User: The target is a bacterial GGDEF domain-containing protein.

Target sequence: MEQLKASIEAEIKTGRIGTPVFLRCFYQVNQQFTDRGTIETLINLANSWMHSEIEFSHLREDDCQATVLLQFADGESALLSANYLTDAIQKSTIDLHLIGSRGVIYHQCALEYEYV

Starting binder: SPNEATVNLEDGTVVHVKVDEDGNFIVTVDVPGKEKVEQTLDKLDDIQEVDGHVFFSNGRVVYVEFKDSKDRDVSVLVRKEGDEWKAVVDVRN

Modelled complex:
């Protein structure tokens, strides 16, 4: 996760997308290894790339999925989703679109277990 | 009109956003060769998933995801800044 944060931050610094405006993030998480802190992880990603502080947040969650809606003070927004995988052999994946004023960053990867 | 915006995509897809009298967003995605999909989104926060489309609003932006006429993944963000509507369209192969 830290590599992802640094990679996207580096792309933002190039100025190619301009100023971040909207984040769409979809996280398929294997709960066997990362059950708690999933929503906090997604919020932390958004905070690392947006310019202003979160002004409003709304969580919708059940046993299978969660969605977080964020509004930032300077007008940025985020839609963050998690799907809780029950299959013990499926790897966690993250898919994101970071939309800026002048362009978009795509990122899609499988997350190996790395907490050992 | 300051209460509506139309986004025309290169494949002929039309995304239309209208603000009703209550401040809700009426969002239409019209992909050539497919049935038009329309959703009314609550102004506070609303997410709808219909036939592979995602519709989202938080009262500041409208965001939609869908497949275009060439089966490409498309994201459209529409927002109002002052008196102007701005849109960002992204098409992924």
């Amino acid at each position: 996760m830290e590599q992802l944060k640094a990679s996207i931050e580096a792309e933002i610094k190039t100025g190619r997308i301009g100023t971040p405006v909207f984040l769409r993030c979809f996280y398929q998480v294997n709960q066997q290894f990362t059950d708690r802190g999933t929503i906090e992880t997604l919020i932390n990603l958004a905070n690392s790339w947006m310019h202003s502080e979160i002004e409003f947040s709304h969580l919708r969650e059940d046993d299978c999925q969660a969605t977080v809606l964020l509004q930032f003070a300077d007008g940025e927004s985020a839609l963050l989703s998690a799907n809780y995988l029950t299959d013990a052999i499926q790897k966690s994946t993250i898919d994101l679109h970071l939309i800026g004023s002048r362009g978009v960053i795509y990122h899609q990867c499988a997350l190996e277990y790395e907490y050992v | 009109s300051p209460n509506e915006a139309t986004v025309n995509l290169e494949d002929g897809t039309v995304v239309h956003v209208k603000v009703d009298e209550d401040g809700n967003f009426i969002v239409t995605v019209d992909v050539p060769g497919k049935e038009k999909v329309e959703q009314t989104l609550d102004k506070l926060d609303d997410i709808q998933e219909v036939d592979g489309h995602v519709f989202f609003s938080n009262g500041r932006v409208v965001y939609v995801e869908f497949k275009d006429s060439k089966d490409r993944d498309v994201s459209v963000l529409v927002r109002k800044e002052g008196d102007e509507w701005k849109a960002v369209v992204d098409v992924r192969n």

Expert: All structures and binding outcomes here are computed predictions, not experimental measurements.

User: What does the binder edit D90E do in the first trial?

Expert: Predicted affinity is essentially unchanged, so the starting design remains the incumbent, the best so far. Asp90, on binder strand 9, only grazes target Val104 and Tyr106. The longer glutamate keeps the charge and rests against Val104, to no evident benefit.

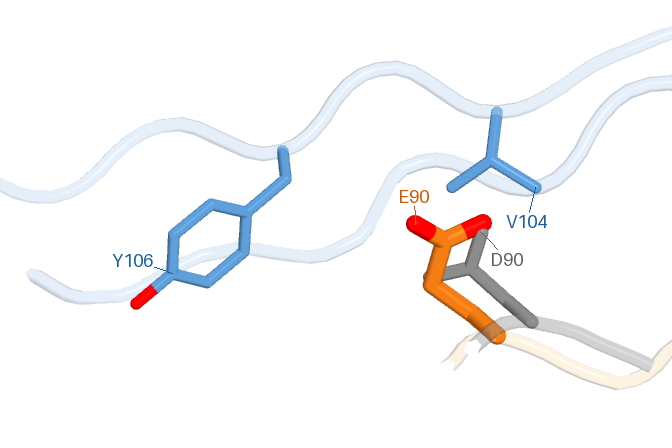
D90E is shown with the old side chain gray, the new one orange, and target Val104 and Tyr106 blue. These views use one predicted model apiece and draw its polar contacts as dashes; the text follows the consensus of the predictions, so the two can differ.

User: What about D45V, in a binder loop?

Expert: The variant is predicted to bind about equally well, and the edit is not kept. Valine retains aspartate's contact with target Leu69 and adds target Phe56. Other packing, including contacts with target Val21 and Phe22, is lost, which may offset the gain.

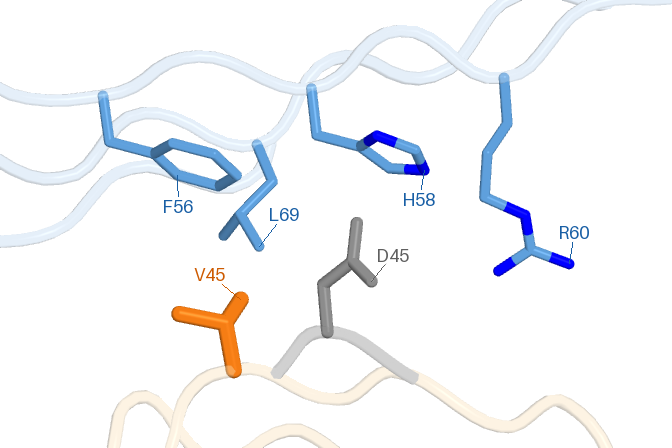
D45V is shown with target Phe56, His58, Arg60 and Leu69.

User: How does V61F fare?

Expert: Predicted affinity increases greatly, and this variant becomes the incumbent. In its binder loop, Val61 touches only target Phe22, whereas phenylalanine also reaches Val21 and Ser77. Nearby, binder Asn58 gains a hydrogen bond to the backbone of target Gly75. The larger ring probably covers this mostly nonpolar patch of the target's sheet more fully.

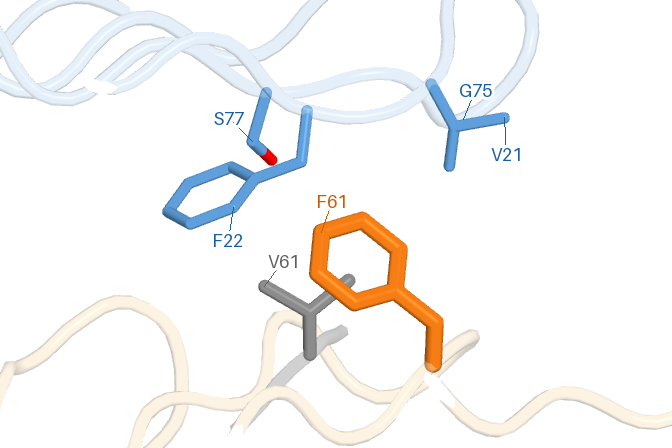
V61F appears beside target Val21, Phe22, Gly75 and Ser77.

User: With Phe61 in place, what does R92Y do?

Expert: It is expected to make a much weaker binder. Arg92, on binder strand 9, lies against target Tyr106 and hydrogen-bonds to it. Tyrosine touches both target His97 and Tyr106 but gives up that bond and the positive charge, which aromatic packing apparently cannot replace.

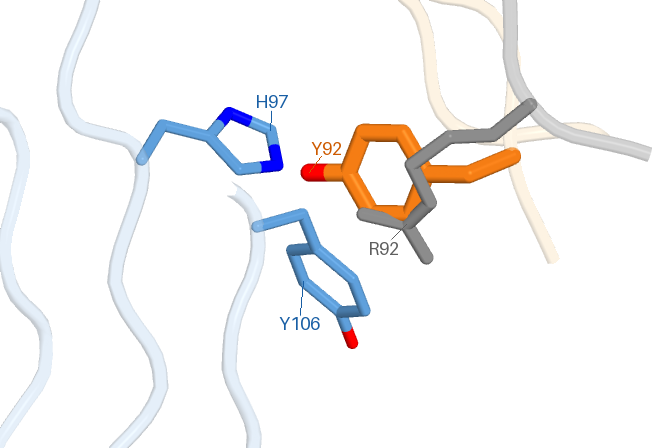
R92Y is shown with target His97 and Tyr106.

User: And I47V?

Expert: Predicted affinity decreases, so Ile47 stays. This binder loop residue contacts target Leu79, while valine, one carbon smaller, contacts target Leu69 instead. Both are hydrophobic, so the difference may lie in isoleucine's longer reach.

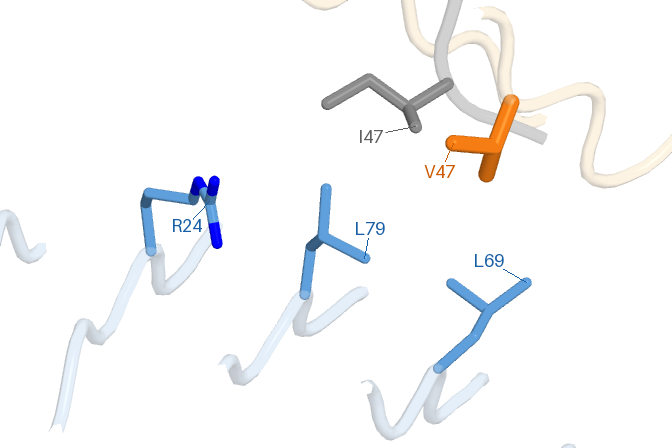
I47V appears with target Arg24, Leu69 and Leu79.

User: What happens with R92M?

Expert: The design is predicted to bind far worse, and the incumbent stands. Methionine lies against target His97 and Tyr106 without arginine's hydrogen bond to Tyr106. A long, flexible side chain seems insufficient without arginine's polar tip.

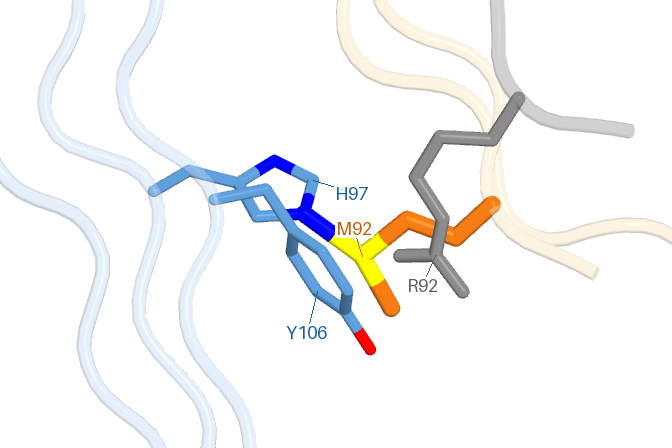
R92M is drawn beside target His97 and Tyr106.

User: How does F61Y compare with the incumbent?

Expert: Predicted affinity decreases sharply, so Phe61 is retained. Phenylalanine sits against target Val21, Phe22 and Ser77, but the tyrosine variant cannot be placed reliably on the target. The added hydroxyl may be hard to accommodate there, though no dependable contacts confirm this.

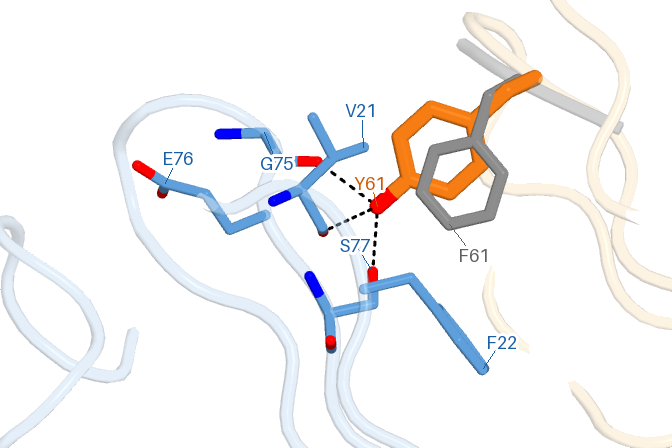
F61Y is shown with target Val21, Phe22, Gly75, Glu76 and Ser77.

User: What about R60V, next door in that loop?

Expert: This variant is predicted to bind better and becomes the incumbent, carrying Val60 and Phe61. Both arginine and valine touch target Gly75, so the local contact does not explain the gain. Elsewhere, binder Asp45 trades target Gln71 for a salt bridge with the target's own Arg60, binder Tyr63 gains a hydrogen bond to target His97, and binder Phe56 replaces Ile47 against target Leu79. The compact valine may let the binder settle differently.

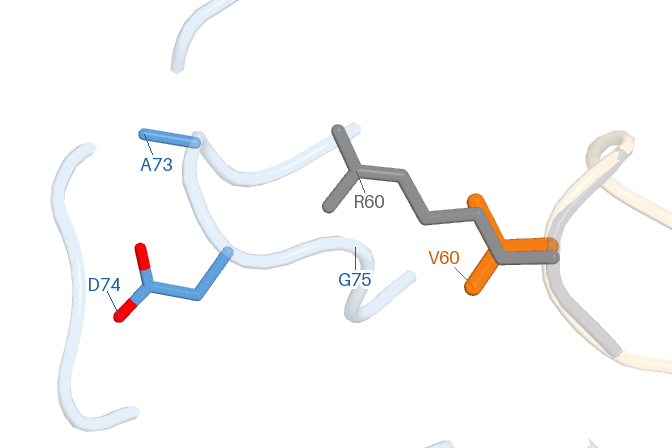
R60V appears beside target Ala73, Asp74 and Gly75.

User: What does R92Y do on this new background?

Expert: It is predicted to bind much worse and is dropped. The incumbent's Arg92 still leans on target Tyr106, while the variant has no trustworthy bound arrangement from which to read contacts. The outcome agrees with the earlier R92Y trial.

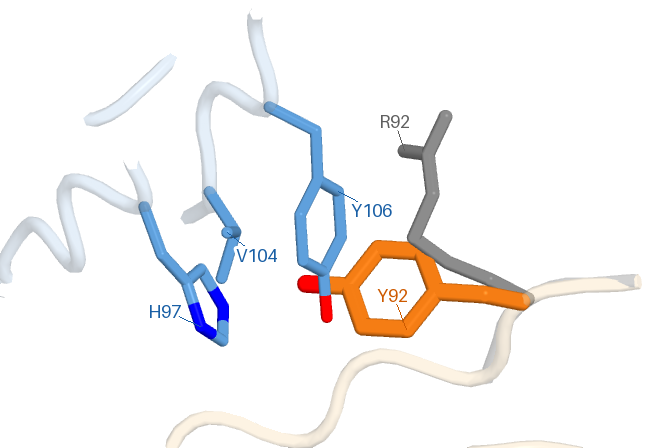
The R92Y variant is laid onto the earlier design's pose, with target His97, Val104 and Tyr106.

User: And F56L, on binder strand 6?

Expert: A far weaker binder is expected. Binder Phe56 spans target Phe22, Leu69, Ser77 and Leu79, whereas leucine reaches only Phe22 and Leu69. The salt bridge from binder Asp45 also disappears. Leucine is still hydrophobic, so the ring's breadth probably matters on this stretch of sheet.

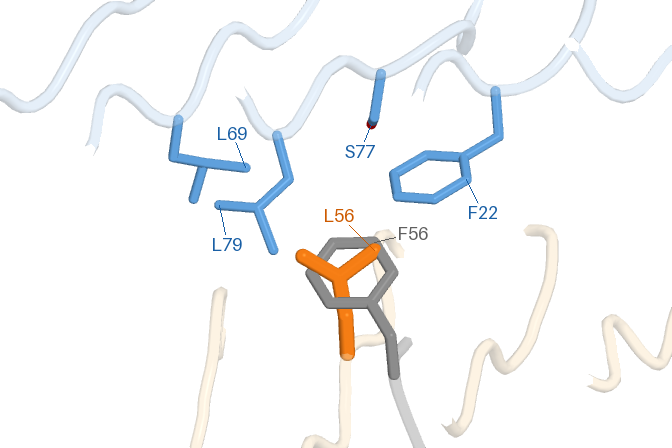
F56L is shown with target Phe22, Leu69, Ser77 and Leu79.

User: How does R92K do?

Expert: Predicted affinity decreases steeply. Lysine keeps both the positive charge and the packing against target Tyr106, but binder Asp45 loses its salt bridge, and binder Val60 and Val88 lose touch with target Gly75 and Arg102, respectively. Charge alone appears inadequate, and arginine's flat guanidinium group may suit the tyrosine ring better.

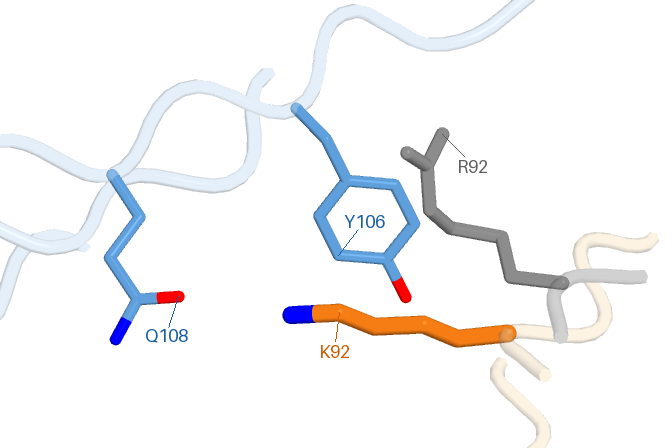
R92K appears with target Tyr106 and Gln108.

User: What about R92M, now alongside Val60?

Expert: This design is predicted to bind far worse. Arginine's contact with target Tyr106 has no counterpart to inspect, because the variant's placement is uncertain. Methionine is thus disfavored on both backgrounds.

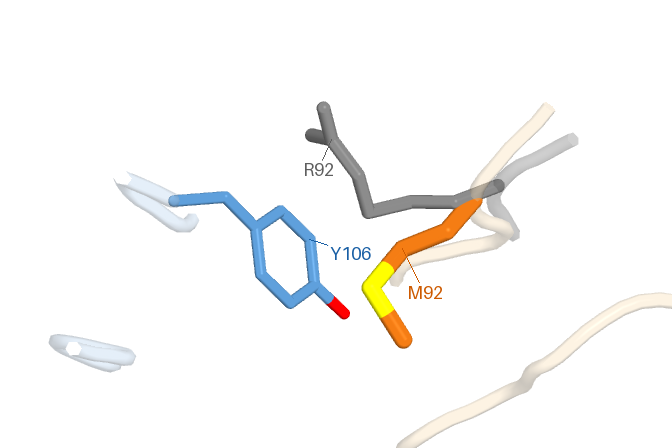
The R92M variant is overlaid on the earlier design's pose, beside target Tyr106.

User: What does D90N change?

Expert: It brings a large decrease in predicted affinity. In the incumbent, Asp90 touches target Val104 and Tyr106 and hydrogen-bonds to the latter. Asparagine still touches Tyr106 but bonds to target His97 instead, while binder Tyr63 loses its hold on that histidine. Since glutamate is tolerated in the starting design, the negative charge may be what counts.

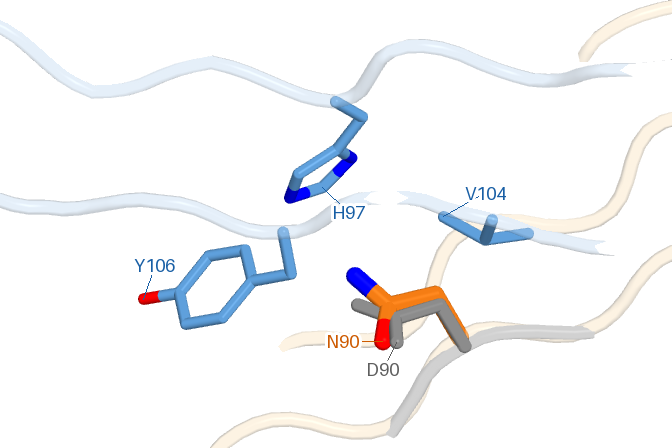
D90N is shown with the old binder laid onto the new pose, near target His97, Val104 and Tyr106.

User: How does the loop edit L44F turn out?

Expert: The variant is expected to be a weaker binder. Binder Leu44 only brushes target Leu69 and Gln71, and phenylalanine settles against target Phe56 and Gln71. However, binder Asp45 loses its salt bridge and binder Tyr63 parts from target His97, suggesting that the added bulk disturbs more useful contacts.

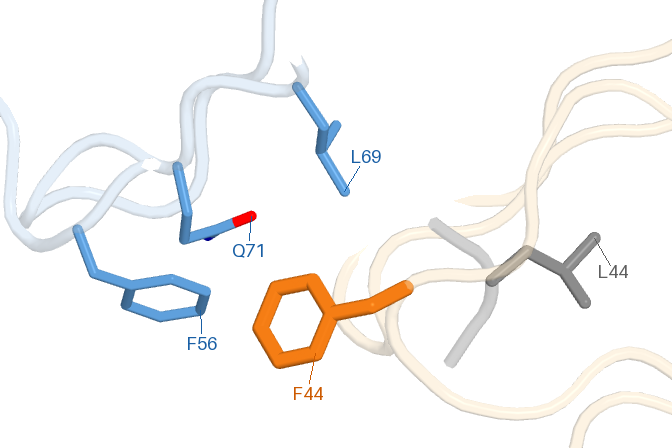
L44F appears beside target Phe56, Leu69 and Gln71.

User: And its neighbor, K43E?

Expert: Predicted affinity decreases greatly. Binder Lys43 hydrogen-bonds to target Gln71, whereas glutamate finds no lasting partner, and the salt bridge from binder Asp45 goes too. Reversing the charge removes a hydrogen bond donor and may unsettle a loop that already carries Asp45 and Asp46.

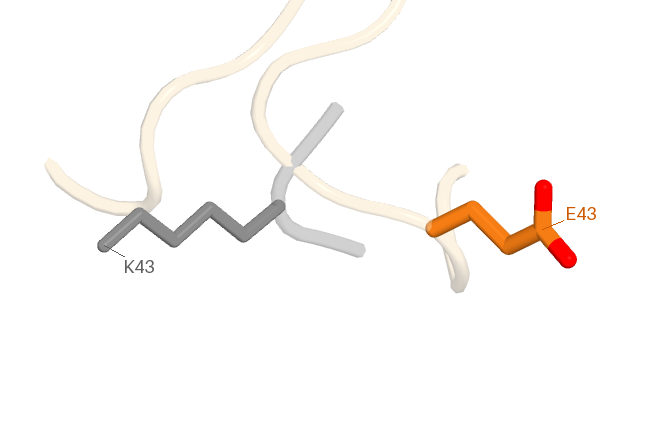
K43E is shown with the old binder laid onto the new pose and no target residue close enough to draw.

User: What happens with L77W, on binder strand 8?

Expert: It is predicted to bind much worse. Binder Leu77 fits against target Val21 and Ile99; tryptophan meets target Phe22 and Ile99, and the whole binder shifts. Binder residues 44 to 46 make new contacts, but the Asp45 salt bridge breaks and binder Phe56 leaves target Leu79. The indole ring is probably too large for the original fit.

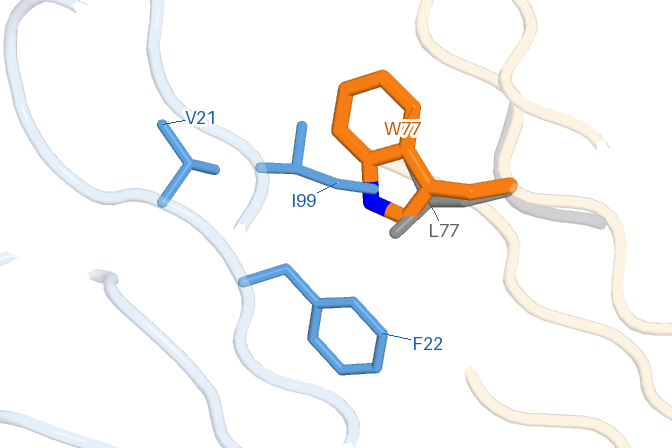
L77W is shown with the old binder laid onto the new pose, beside target Val21, Phe22 and Ile99.

User: What is the result of R92L?

Expert: A much weaker binder is expected. Arginine packs against target Tyr106, but no reliable complex emerges with leucine, so its contacts are unknown. Like the other replacements here, it lacks the guanidinium group, a plausible common cause.

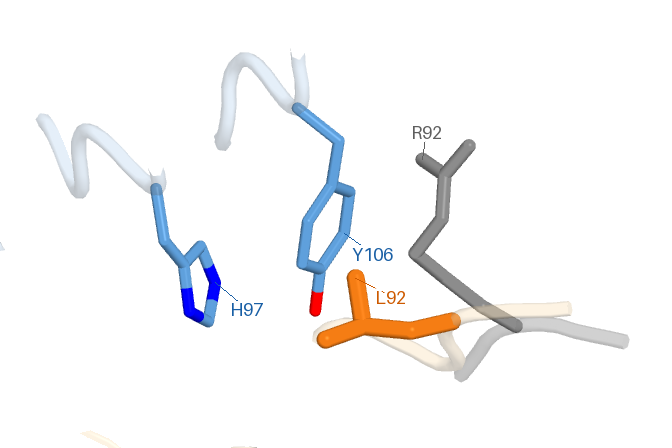
The R92L variant is placed on the earlier design's pose, with target His97 and Tyr106.

User: How about D46I?

Expert: Predicted affinity decreases sharply, and the incumbent stays. Binder Asp46, in a loop, skims target Arg60, Thr67 and Leu79. Isoleucine packs against Leu79, but binder Phe56 loses that same partner and binder Asp45 loses its salt bridge. An acidic side chain may suit the surroundings of target Arg60 better than a hydrophobic one.

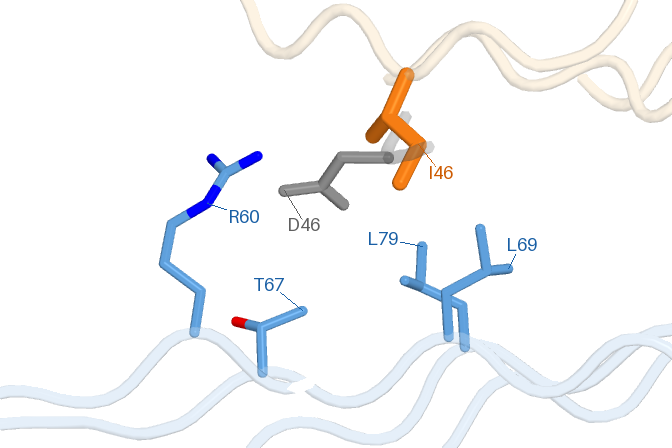
D46I appears with target Arg60, Thr67, Leu69 and Leu79.

User: Which design ranks highest overall?

Expert: The R60V/V61F variant does, and it is predicted to bind far better than the starting design.

Its sequence is: SPNEATVNLEDGTVVHVKVDEDGNFIVTVDVPGKEKVEQTLDKLDDIQEVDGHVFFSNGVFVYVEFKDSKDRDVSVLVRKEGDEWKAVVDVRN

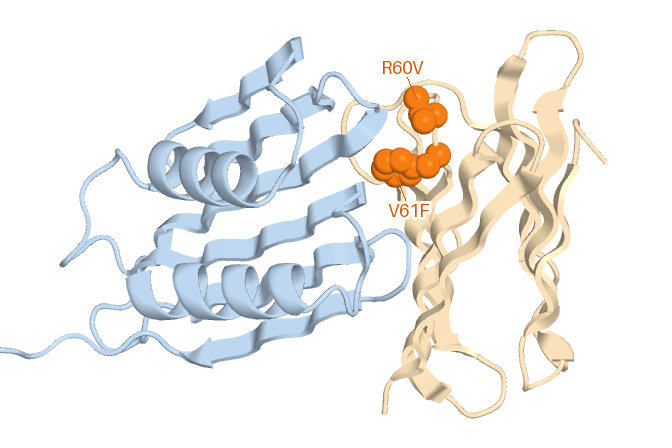
The whole final complex is shown with the target pale blue, the binder pale orange, and the R60V/V61F side chains as orange spheres.

User: What does this target want from a binder?

Expert: The predictions favor broad nonpolar coverage of the target's sheet, with phenylalanines at binder positions 56 and 61 together covering target Val21, Phe22, Leu69, Ser77 and Leu79. They also prefer valine to arginine at binder position 60, isoleucine to valine at 47, and leucine to tryptophan at 77.

Around that core, they favor binder Arg92 and an acidic residue at 90 beside target Tyr106, binder Lys43 facing target Gln71, and binder Asp46 near target Arg60. Binder Asp45 forms a salt bridge with that arginine, although valine is tolerated in the starting design, which lacks the bridge. The modelled interface also includes polar links from binder Asn58, Tyr63, Glu65 and Ser75 and packing from binder Arg79 and Val88, but no trial tests those positions.

The predictions argue against shrinking binder Phe56, adding a hydroxyl at 61, reversing the charge at 43, or replacing Arg92, even with lysine. They also disfavor extra hydrophobic bulk at binder positions 44, 46 and 77, where new local packing comes with lost contacts elsewhere.